Designing a nanobody against ribosomal protein uL23

A phenylalanine on a short strand, flanked by a lysine and a proline, was the landmark of this site. It belonged to uL23, a protein of the large ribosomal subunit, here in its mammalian form. Every structure and every change in binding described below was predicted by computation, and none was measured.

The target sequence: MAPKAKKEAPAPPKAEAKAKALKAKKAVLKGVHSHKKKEDPRNKLDHYAIIKFPLTTESAVKKIEDNNTLVFIVDVKASKHQIKQAVKKLYDIDVAKVNTLIRPDREKKACVRLAPDYNALDVANKTGII

The starting nanobody: EVQLVESGGGLVRAGGSLRLSCAASLRSSSLRISSWGWFRQDPGKEREFVAAIWVSDGSTSYPDSVKGRFTISKDNARNAVYLQMNNLKPEDTAVYYCAVLALDTRRHRMLAYWGQGTQVTVSS

Modelled complex:
Amino acid sequence: MAPKAKKEAPAPPKAEAKAKALKAKKAVLKGVHSHKKKEDPRNKLDHYAIIKFPLTTESAVKKIEDNNTLVFIVDVKASKHQIKQAVKKLYDIDVAKVNTLIRPDREKKACVRLAPDYNALDVANKTGII
Amino acid sequence: EVQLVESGGGLVRAGGSLRLSCAASLRSSSLRISSWGWFRQDPGKEREFVAAIWVSDGSTSYPDSVKGRFTISKDNARNAVYLQMNNLKPEDTAVYYCAVLALDTRRHRMLAYWGQGTQVTVSS
């Protein structure tokens, strides 16, 4: 039975709205709270499932050259922490910072700044991004 | 190792259509294609993103410059990707490159591979 549809849903409107918003956010973060409760919420996105494709647009190449930053299209459900871990693993580098931008059409872009001892242009050449 | 071969480029009048194809040959059992991409580049200019498709769920991405006119699709059985280009404009003239993002499942490393490119020329 869906316990979320249980009896206590009609609490005060403000508390109910907050509870609904929090529940939706948790579902997005986990990819789903296991509607059967059999799914482990820590069944994370595989690292390769997080990275959709590296971008080599004019602005992305500028970030590689000027800001030590790689740009990726990523899964809209991916958190900054998940993106950081995926890039560290799949590109064998350390990451200083991840910034994300979500477009209205459900595209998520991640700007991944590498740690100072890694050079984004070198990594891009070695991995075929450029 | 992934080898990519593009085809379908050529000369077309503005307003016309072309369909690009790209076939992949994987030379290692540990490699798996994670996603496909199409990029284009004019001489002396930087490479431009055109389309991507994610193999696991078929989701796609396009820049505004081609959205609504271009469609990427895949055929997993043939290890191939396609780009249907409609309502072509002179500014779509470029060399078009097929690309894959491949996962080495043994080492969990991601590598990008590129085709040699196919010329698309759109005349007014």
């Amino acid at each position: 039975m869906a316990p979320k549809a249980k009896k206590e849903a009609p609490a005060p409107p403000k508390a109910e709205a907050k509870a609904k918003a929090l529940k939706a956010k948790k579902a997005v973060l986990k990819g789903v709270h296991s509607h059967k409760k059999k799914e482990d919420p820590r069944n994370k996105l595989d690292h390769y499932a997080i990275i959709k494709f590296p971008l080599t647009t004019e602005s992305a190449v500028k970030k590689i050259e000027d800001n030590n930053t790689l740009v990726f299209i990523v899964d809209v459900k991916a958190s900054k922490h998940q993106i950081k871990q995926a890039v560290k693993k799949l590109y064998d580098i350390d990451v200083a910072k991840v910034n994300t931008l979500i477009r209205p059409d459900r595209e998520k872009k991640a700007c991944v700044r590498l740690a100072p001892d890694y050079n984004a242009l070198d990594v891009a050449n070695k991995t075929g991004i450029i | 190792e992934v080898q990519l071969v593009e085809s379908g480029g050529g000369l077309v009048r503005a307003g016309g259509s072309l369909r690009l194809s790209c076939a992949a040959s994987l030379r290692s059992s540990s490699l798996r294609i994670s996603s496909w991409g199409w990029f284009r580049q004019d001489p002396g200019k930087e490479r431009e993103f055109v389309a991507a498709i994610w193999v696991s769920d078929g989701s796609t991405s396009y820049p505004d410059s081609v959205k609504g006119r271009f469609t990427i699709s895949k055929d997993n059985a043939r290890n191939a990707v396609y780009l249907q280009m409609n309502n072509l404009k002179p500014e779509d003239t470029a060399v078009y490159y097929c690309a894959v993002l491949a996962l080495d499942t043994r080492r969990h490393r991601m590598l990008a591979y590129w085709g040699q490119g196919t010329q698309v020329t759109v005349s007014s």

Residues are numbered sequentially along each chain, not by an antibody scheme. That phenylalanine was the target's Phe53, and the nanobody met it with CDR1, CDR3 and framework residues. All substitutions were made in the nanobody, and each variant was compared with the parent sequence, the best design up to that point.

1. The first variant had lysine in place of Leu101, a CDR3 residue that rested on the target's Phe53 and Pro54. It was a far poorer predicted binder and had no reliable pose. A charged amine was probably costly against two nonpolar rings that could not replace the water around it.

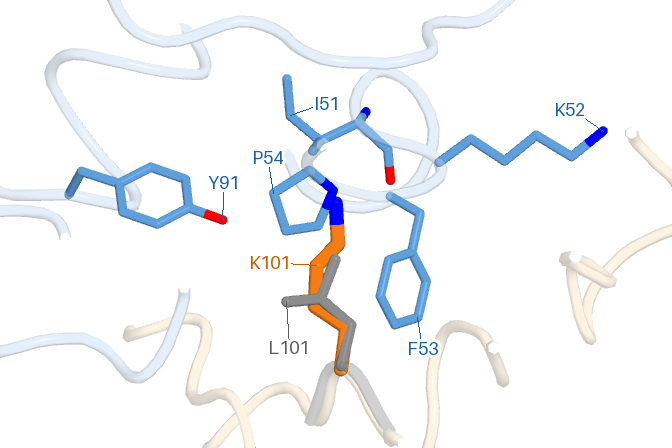
Lysine in place of Leu101, overlaid on the parent pose near the target's Phe53 and Pro54, with the old side chain gray, the new one orange and target residues blue. Throughout, dashed lines are the polar contacts of just the one model drawn; the text counts only contacts that most of the models share.

2. Next came glycine in place of Met110 in CDR3. The methionine lay against the target's Tyr48, Leu90 and Tyr91 and made a backbone-to-backbone hydrogen bond with Leu90. The substitution was predicted to destabilize the complex severely, and no dependable pose emerged. Glycine presumably left this hydrophobic patch uncovered and loosened the loop.

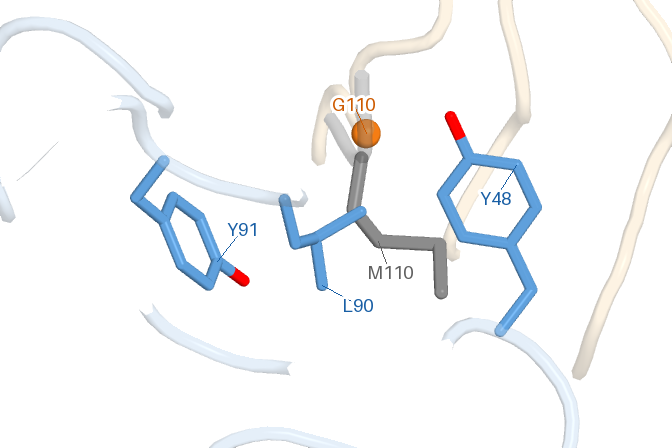
Glycine in place of Met110, with the target's Tyr48, Leu90 and Tyr91.

3. This variant combined isoleucine in place of Ser59, in CDR2, with phenylalanine in place of Leu103, in CDR3. The serine hydrogen-bonded to the target's Lys52, and the leucine leaned on its Tyr48. The pair was predicted to be harmful. Ile59 held no lasting contact, Phe103 lay on the target's Leu90 instead, and the nanobody's Lys67 lost its salt bridge to Asp105. The missing hydroxyl or the bulkier ring could have been responsible.

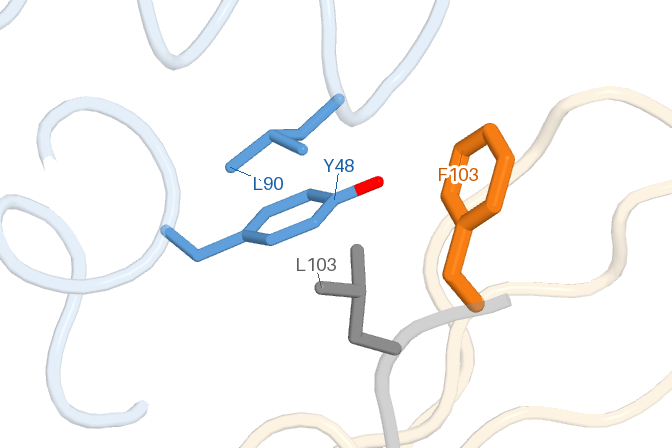
Phenylalanine in place of Leu103, with the target's Tyr48 and Leu90.

4. CDR1 received lysine in place of Arg32 and tryptophan in place of Ser35. Arg32 only grazed the target's Tyr48, whereas Ser35 touched its Phe53 and hydrogen-bonded to the backbone of Lys52. The result was a much poorer predicted binder that could not be placed with confidence. Crowding by the large indole seemed the likelier cause, though neither substitution was tested alone.

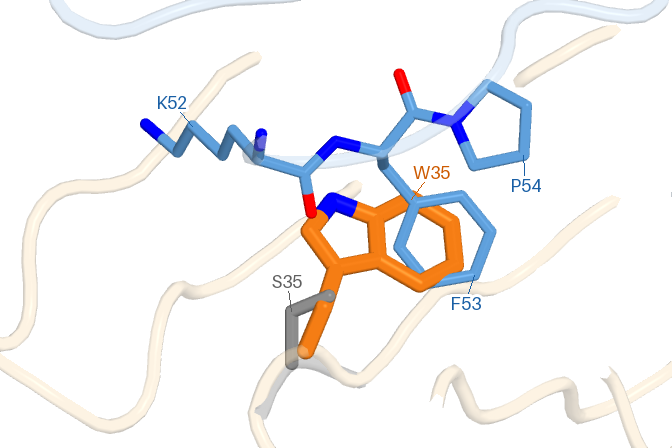
Tryptophan in place of Ser35, overlaid on the parent pose beside the target's Lys52, Phe53 and Pro54.

5. Also in CDR1, glycine was tried in place of Ser34, which brushed the target's Tyr48 and Ile51. This was predicted to destabilize the complex. The glycine kept no persistent contact, but so small a loss hardly explained the result. Added flexibility next to Ser35 may have contributed.

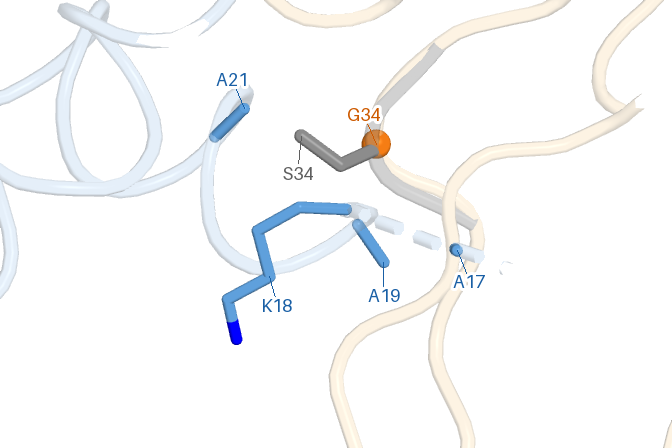
Glycine in place of Ser34, with the parent overlaid on the new pose and the target's Ala17, Lys18, Ala19 and Ala21 drawn.

6. Another variant put isoleucine in place of Leu101, the CDR3 contact with the target's Phe53 and Pro54. The substitution was predicted to be very harmful, and the model settled on no trustworthy pose. Isoleucine matches leucine in size and hydrophobicity but branches closer to the backbone, so shape apparently mattered here as well as chemistry.

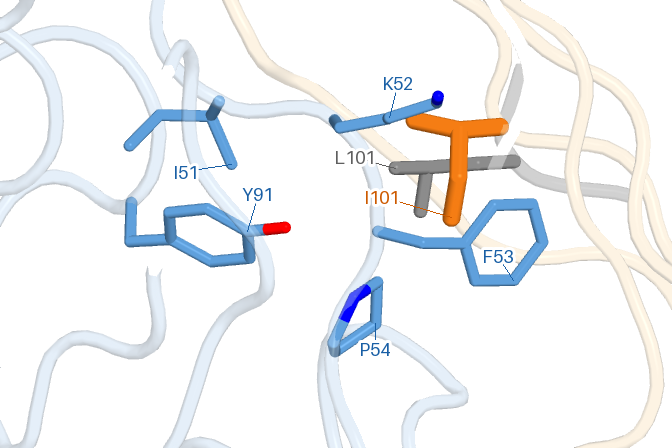
Isoleucine in place of Leu101, with target residues Ile51 to Pro54 and Tyr91.

7. CDR3 then took tyrosine in place of Arg109 and proline in place of Ala112. The arginine formed a salt bridge with the target's Asp92 and a hydrogen bond to the backbone of Lys89. The alanine paired its backbone with the target's Thr127 and touched Gly128. Together the substitutions were predicted to destabilize the complex greatly, leaving the pose uncertain. Tyrosine lacks the charge and proline lacks a backbone NH, so either could have broken an anchor.

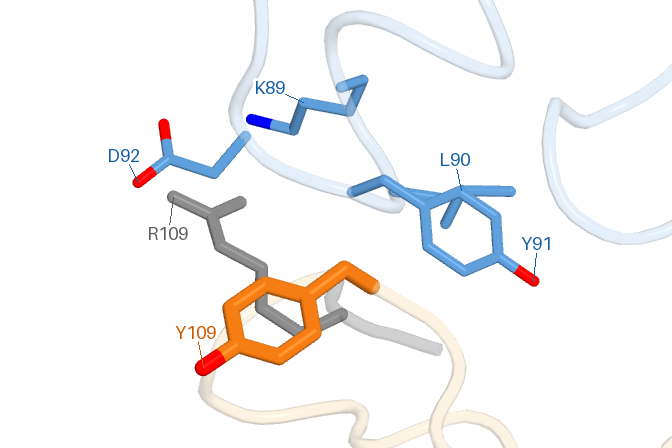
Tyrosine in place of Arg109, overlaid on the parent pose beside target residues Lys89 to Asp92.

8. Two CDR3 positions changed together, with leucine in place of Arg107 and leucine in place of Met110. Arg107 had no regular partner, while Met110 covered the target's Tyr48, Leu90 and Tyr91. The variant was a better predicted binder and became the parent sequence. Leu110 kept Leu90, Tyr91 and the backbone bond, and exchanged Tyr48 for the target's Ile51. Leu107 stayed free of steady contacts, and the nanobody's Ser61 gained a hydrogen bond to Lys52. Leucine may have fitted the patch more snugly, but the credit could not be divided.

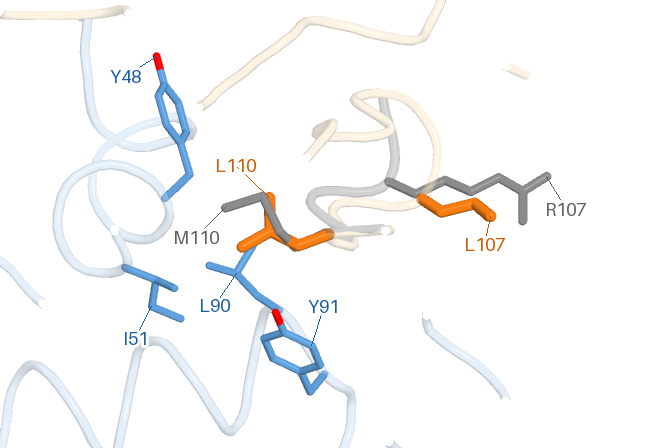
Leucine in place of both Met110 and Arg107, with the target's Tyr48, Ile51, Leu90 and Tyr91.

9. Arginine was introduced in place of Trp36, a CDR1 residue at the fringe of the target's Phe53. This made a far poorer predicted binder. The arginine touched Phe53 just as lightly, but the nanobody's Trp54 lost contact with Ile50, and its Ser61 lost the bond to Lys52. These indirect effects suggested that the tryptophan supported the nanobody's own structure.

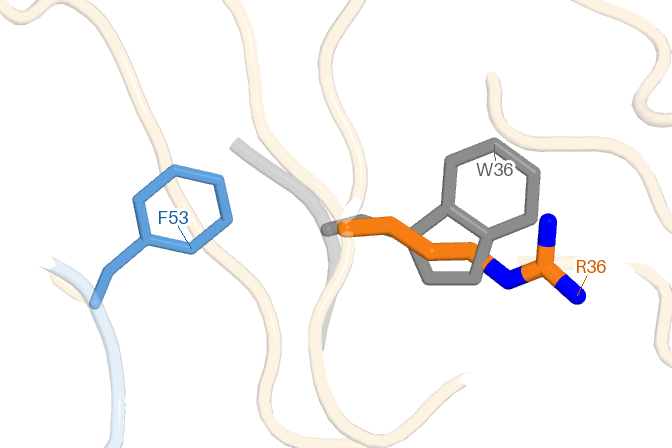
Arginine in place of Trp36, with the target's Phe53.

10. This variant carried glycine in place of Ser35 and asparagine in place of Leu111. The CDR1 serine bonded to the backbone of the target's Lys52 and touched Phe53, and the CDR3 leucine sat against its Thr127. The combination was predicted to be highly harmful, with no convincing pose. Removing a hydroxyl at one position and making the other polar may each have cost a contact.

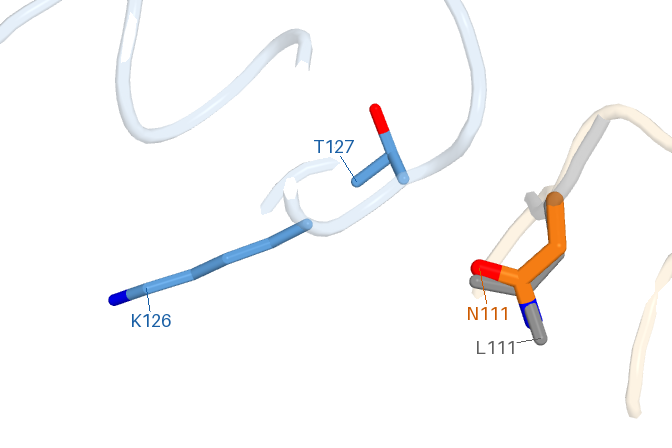
Asparagine in place of Leu111, overlaid on the parent pose near the target's Lys126 and Thr127.

11. Threonine in place of Trp54 was paired with methionine in place of Leu110. The CDR2 tryptophan spanned the target's Ala49, Ile50, Lys52 and Asp75, and the leucine met its Ile51, Leu90 and Tyr91. The pair was predicted to be harmless but no help, so the parent sequence stayed. The pose shifted, Thr54 only skimmed the target, and Met110 regained its original contacts. The nanobody's Lys67 bonded to the backbone of Asp105, while its Asp57 came near the like-charged Asp75. Rearrangement may have offset the loss of the ring.

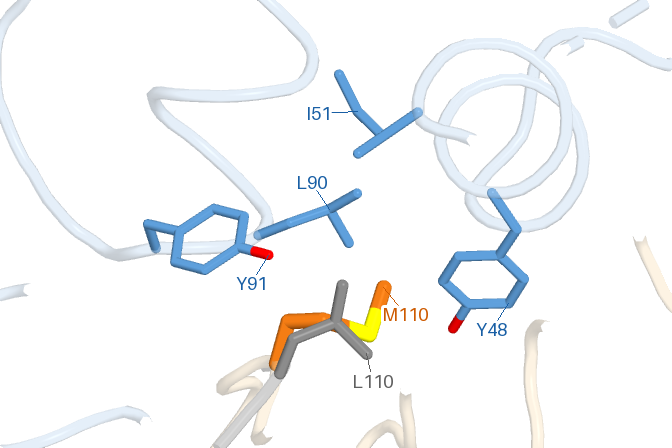
Methionine in place of Leu110, with the target's Tyr48, Ile51, Leu90 and Tyr91.

12. In CDR3, valine stood in place of Leu103, which touched the target's Tyr48, and aspartate in place of Ala112, which lay along its Thr127 and Gly128. A large destabilization was predicted, and the pose could not be resolved. Valine may have been too short, or a carboxylate unwelcome so close to the target's backbone.

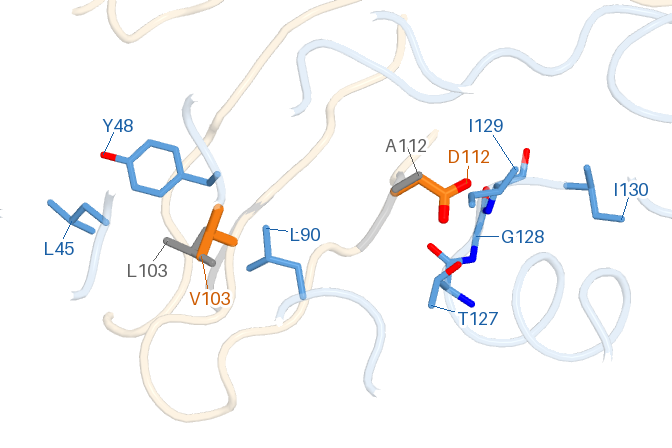
Aspartate in place of Ala112 and valine in place of Leu103, overlaid on the parent pose near the target's Tyr48, Thr127 and Gly128.

13. CDR2 received proline in place of Thr60, which made only glancing contact with the target's Lys52. The substitution was predicted to be helpful and joined the parent sequence. Proline touched Lys52 no more closely, but the neighboring Ser59 gained a backbone hydrogen bond to it. The nanobody's Lys67 also approached the like-charged Arg106. The proline ring probably held this stretch in a shape suited to the lysine.

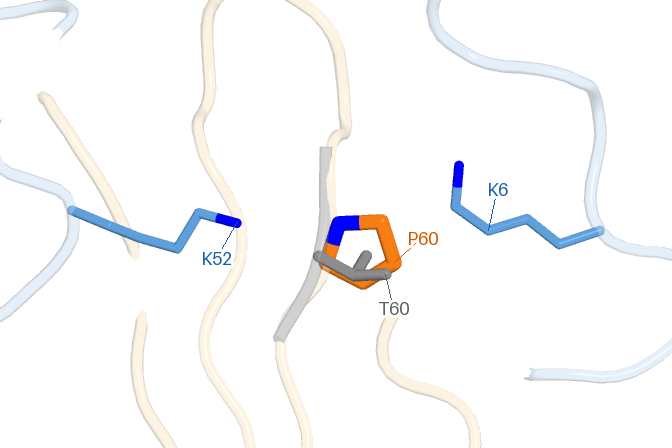
Proline in place of Thr60, with the parent overlaid on the new pose and the target's Lys6 and Lys52 drawn.

14. Two glycines changed, with asparagine in place of Gly37 and threonine in place of Gly58. The first, in CDR1, just reached the target's Phe53, and the second, in CDR2, had no consistent contact. The variant was a much poorer predicted binder and lacked a credible pose. Lost contacts could hardly explain this, but either position may have needed glycine's small size or unusual backbone angles.

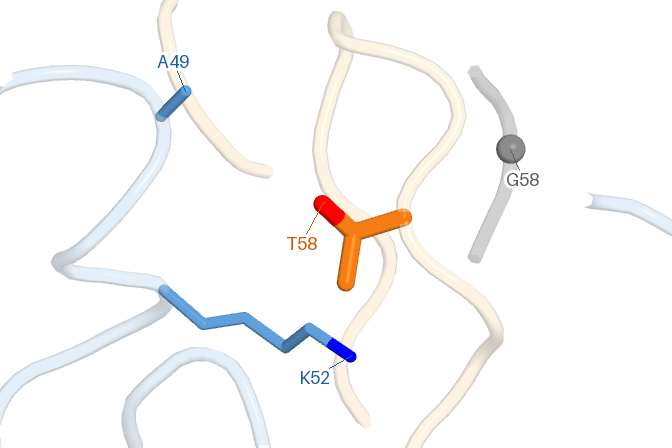
Threonine in place of Gly58, overlaid on the parent pose near the target's Ala49 and Lys52.

15. Asparagine in place of Ser34 came with phenylalanine in place of Trp54. By now the serine rested on the target's Tyr48, while the tryptophan covered its Ala49 to Lys52 and Asp75 and hydrogen-bonded to the backbone of Ile51. The pair was predicted to stabilize the complex and was carried forward. Phe54 covered the same residues, and Asn34 now supplied the bond to Ile51. The nanobody's His108 also bonded to Tyr48, and its Trp114 reached Phe53. The two substitutions seemed to share the tryptophan's former work, although neither was tested separately.

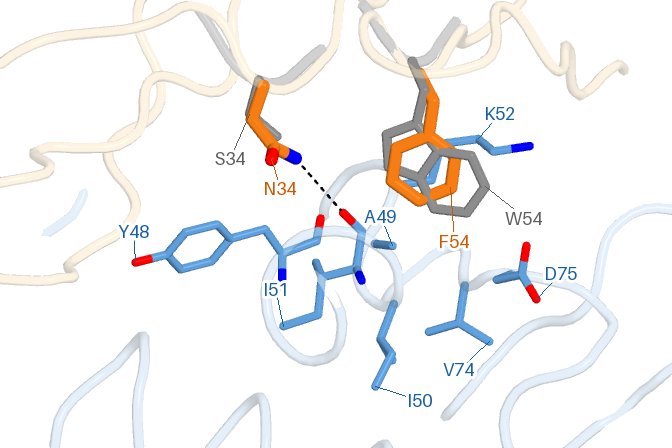
Phenylalanine in place of Trp54 and asparagine in place of Ser34, with target residues Tyr48 to Lys52 and Asp75.

16. Methionine was tried in place of Leu101, still seated on the target's Phe53 and Pro54. The variant was a poorer predicted binder and was set aside. Methionine kept both contacts, but the nanobody's Phe39 lost touch with the target's Leu55. A flexible, unbranched chain apparently reproduced leucine's fit only in part.

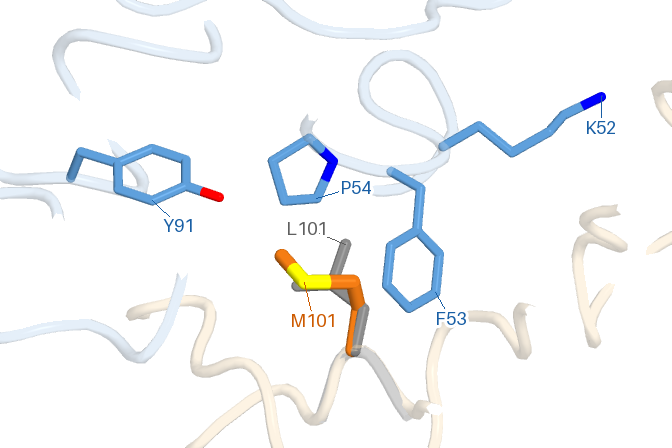
Methionine in place of Leu101, with the parent overlaid on the new pose near the target's Phe53 and Pro54.

The best design was therefore variant 15, which had gained Asn34, Phe54, Pro60, Leu107 and Leu110. It was a far better predicted binder than the starting nanobody, and its interface was modelled with confidence.

The final sequence: EVQLVESGGGLVRAGGSLRLSCAASLRSSSLRINSWGWFRQDPGKEREFVAAIFVSDGSPSYPDSVKGRFTISKDNARNAVYLQMNNLKPEDTAVYYCAVLALDTRLHRLLAYWGQGTQVTVSS

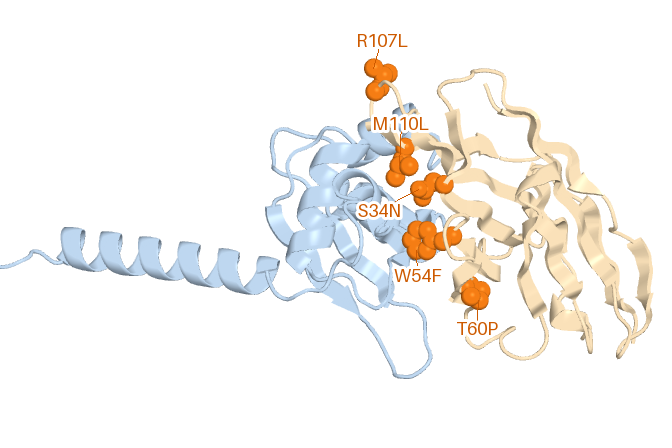
The final complex, with the target pale blue, the nanobody pale orange and side chains that differ from the start shown as orange spheres.

What did this target want from a binder? The predictions favored nonpolar cover over its Phe53 and Pro54, with leucine at nanobody position 101 preferred to lysine, isoleucine and methionine. The patch around the target's Leu90 and Tyr91 suited leucine or methionine at position 110, but not glycine.

Along the target's Ile51 and Lys52, the favored design offered hydrogen bonds from Asn34, Ser35, Ser59 and Ser61, with proline at 60. Its Phe54 covered the same stretch, although a ring there did not appear indispensable. In CDR3, it kept Arg109 opposite the target's Asp92, Leu103 on Tyr48, and Leu111 and Ala112 against Thr127.

The predictions argued against glycine at nanobody position 34 and arginine at 36. On the weaker evidence of paired substitutions, they also discouraged replacing the small Ser35 or Ala112, or adding side chains at Gly37 and Gly58.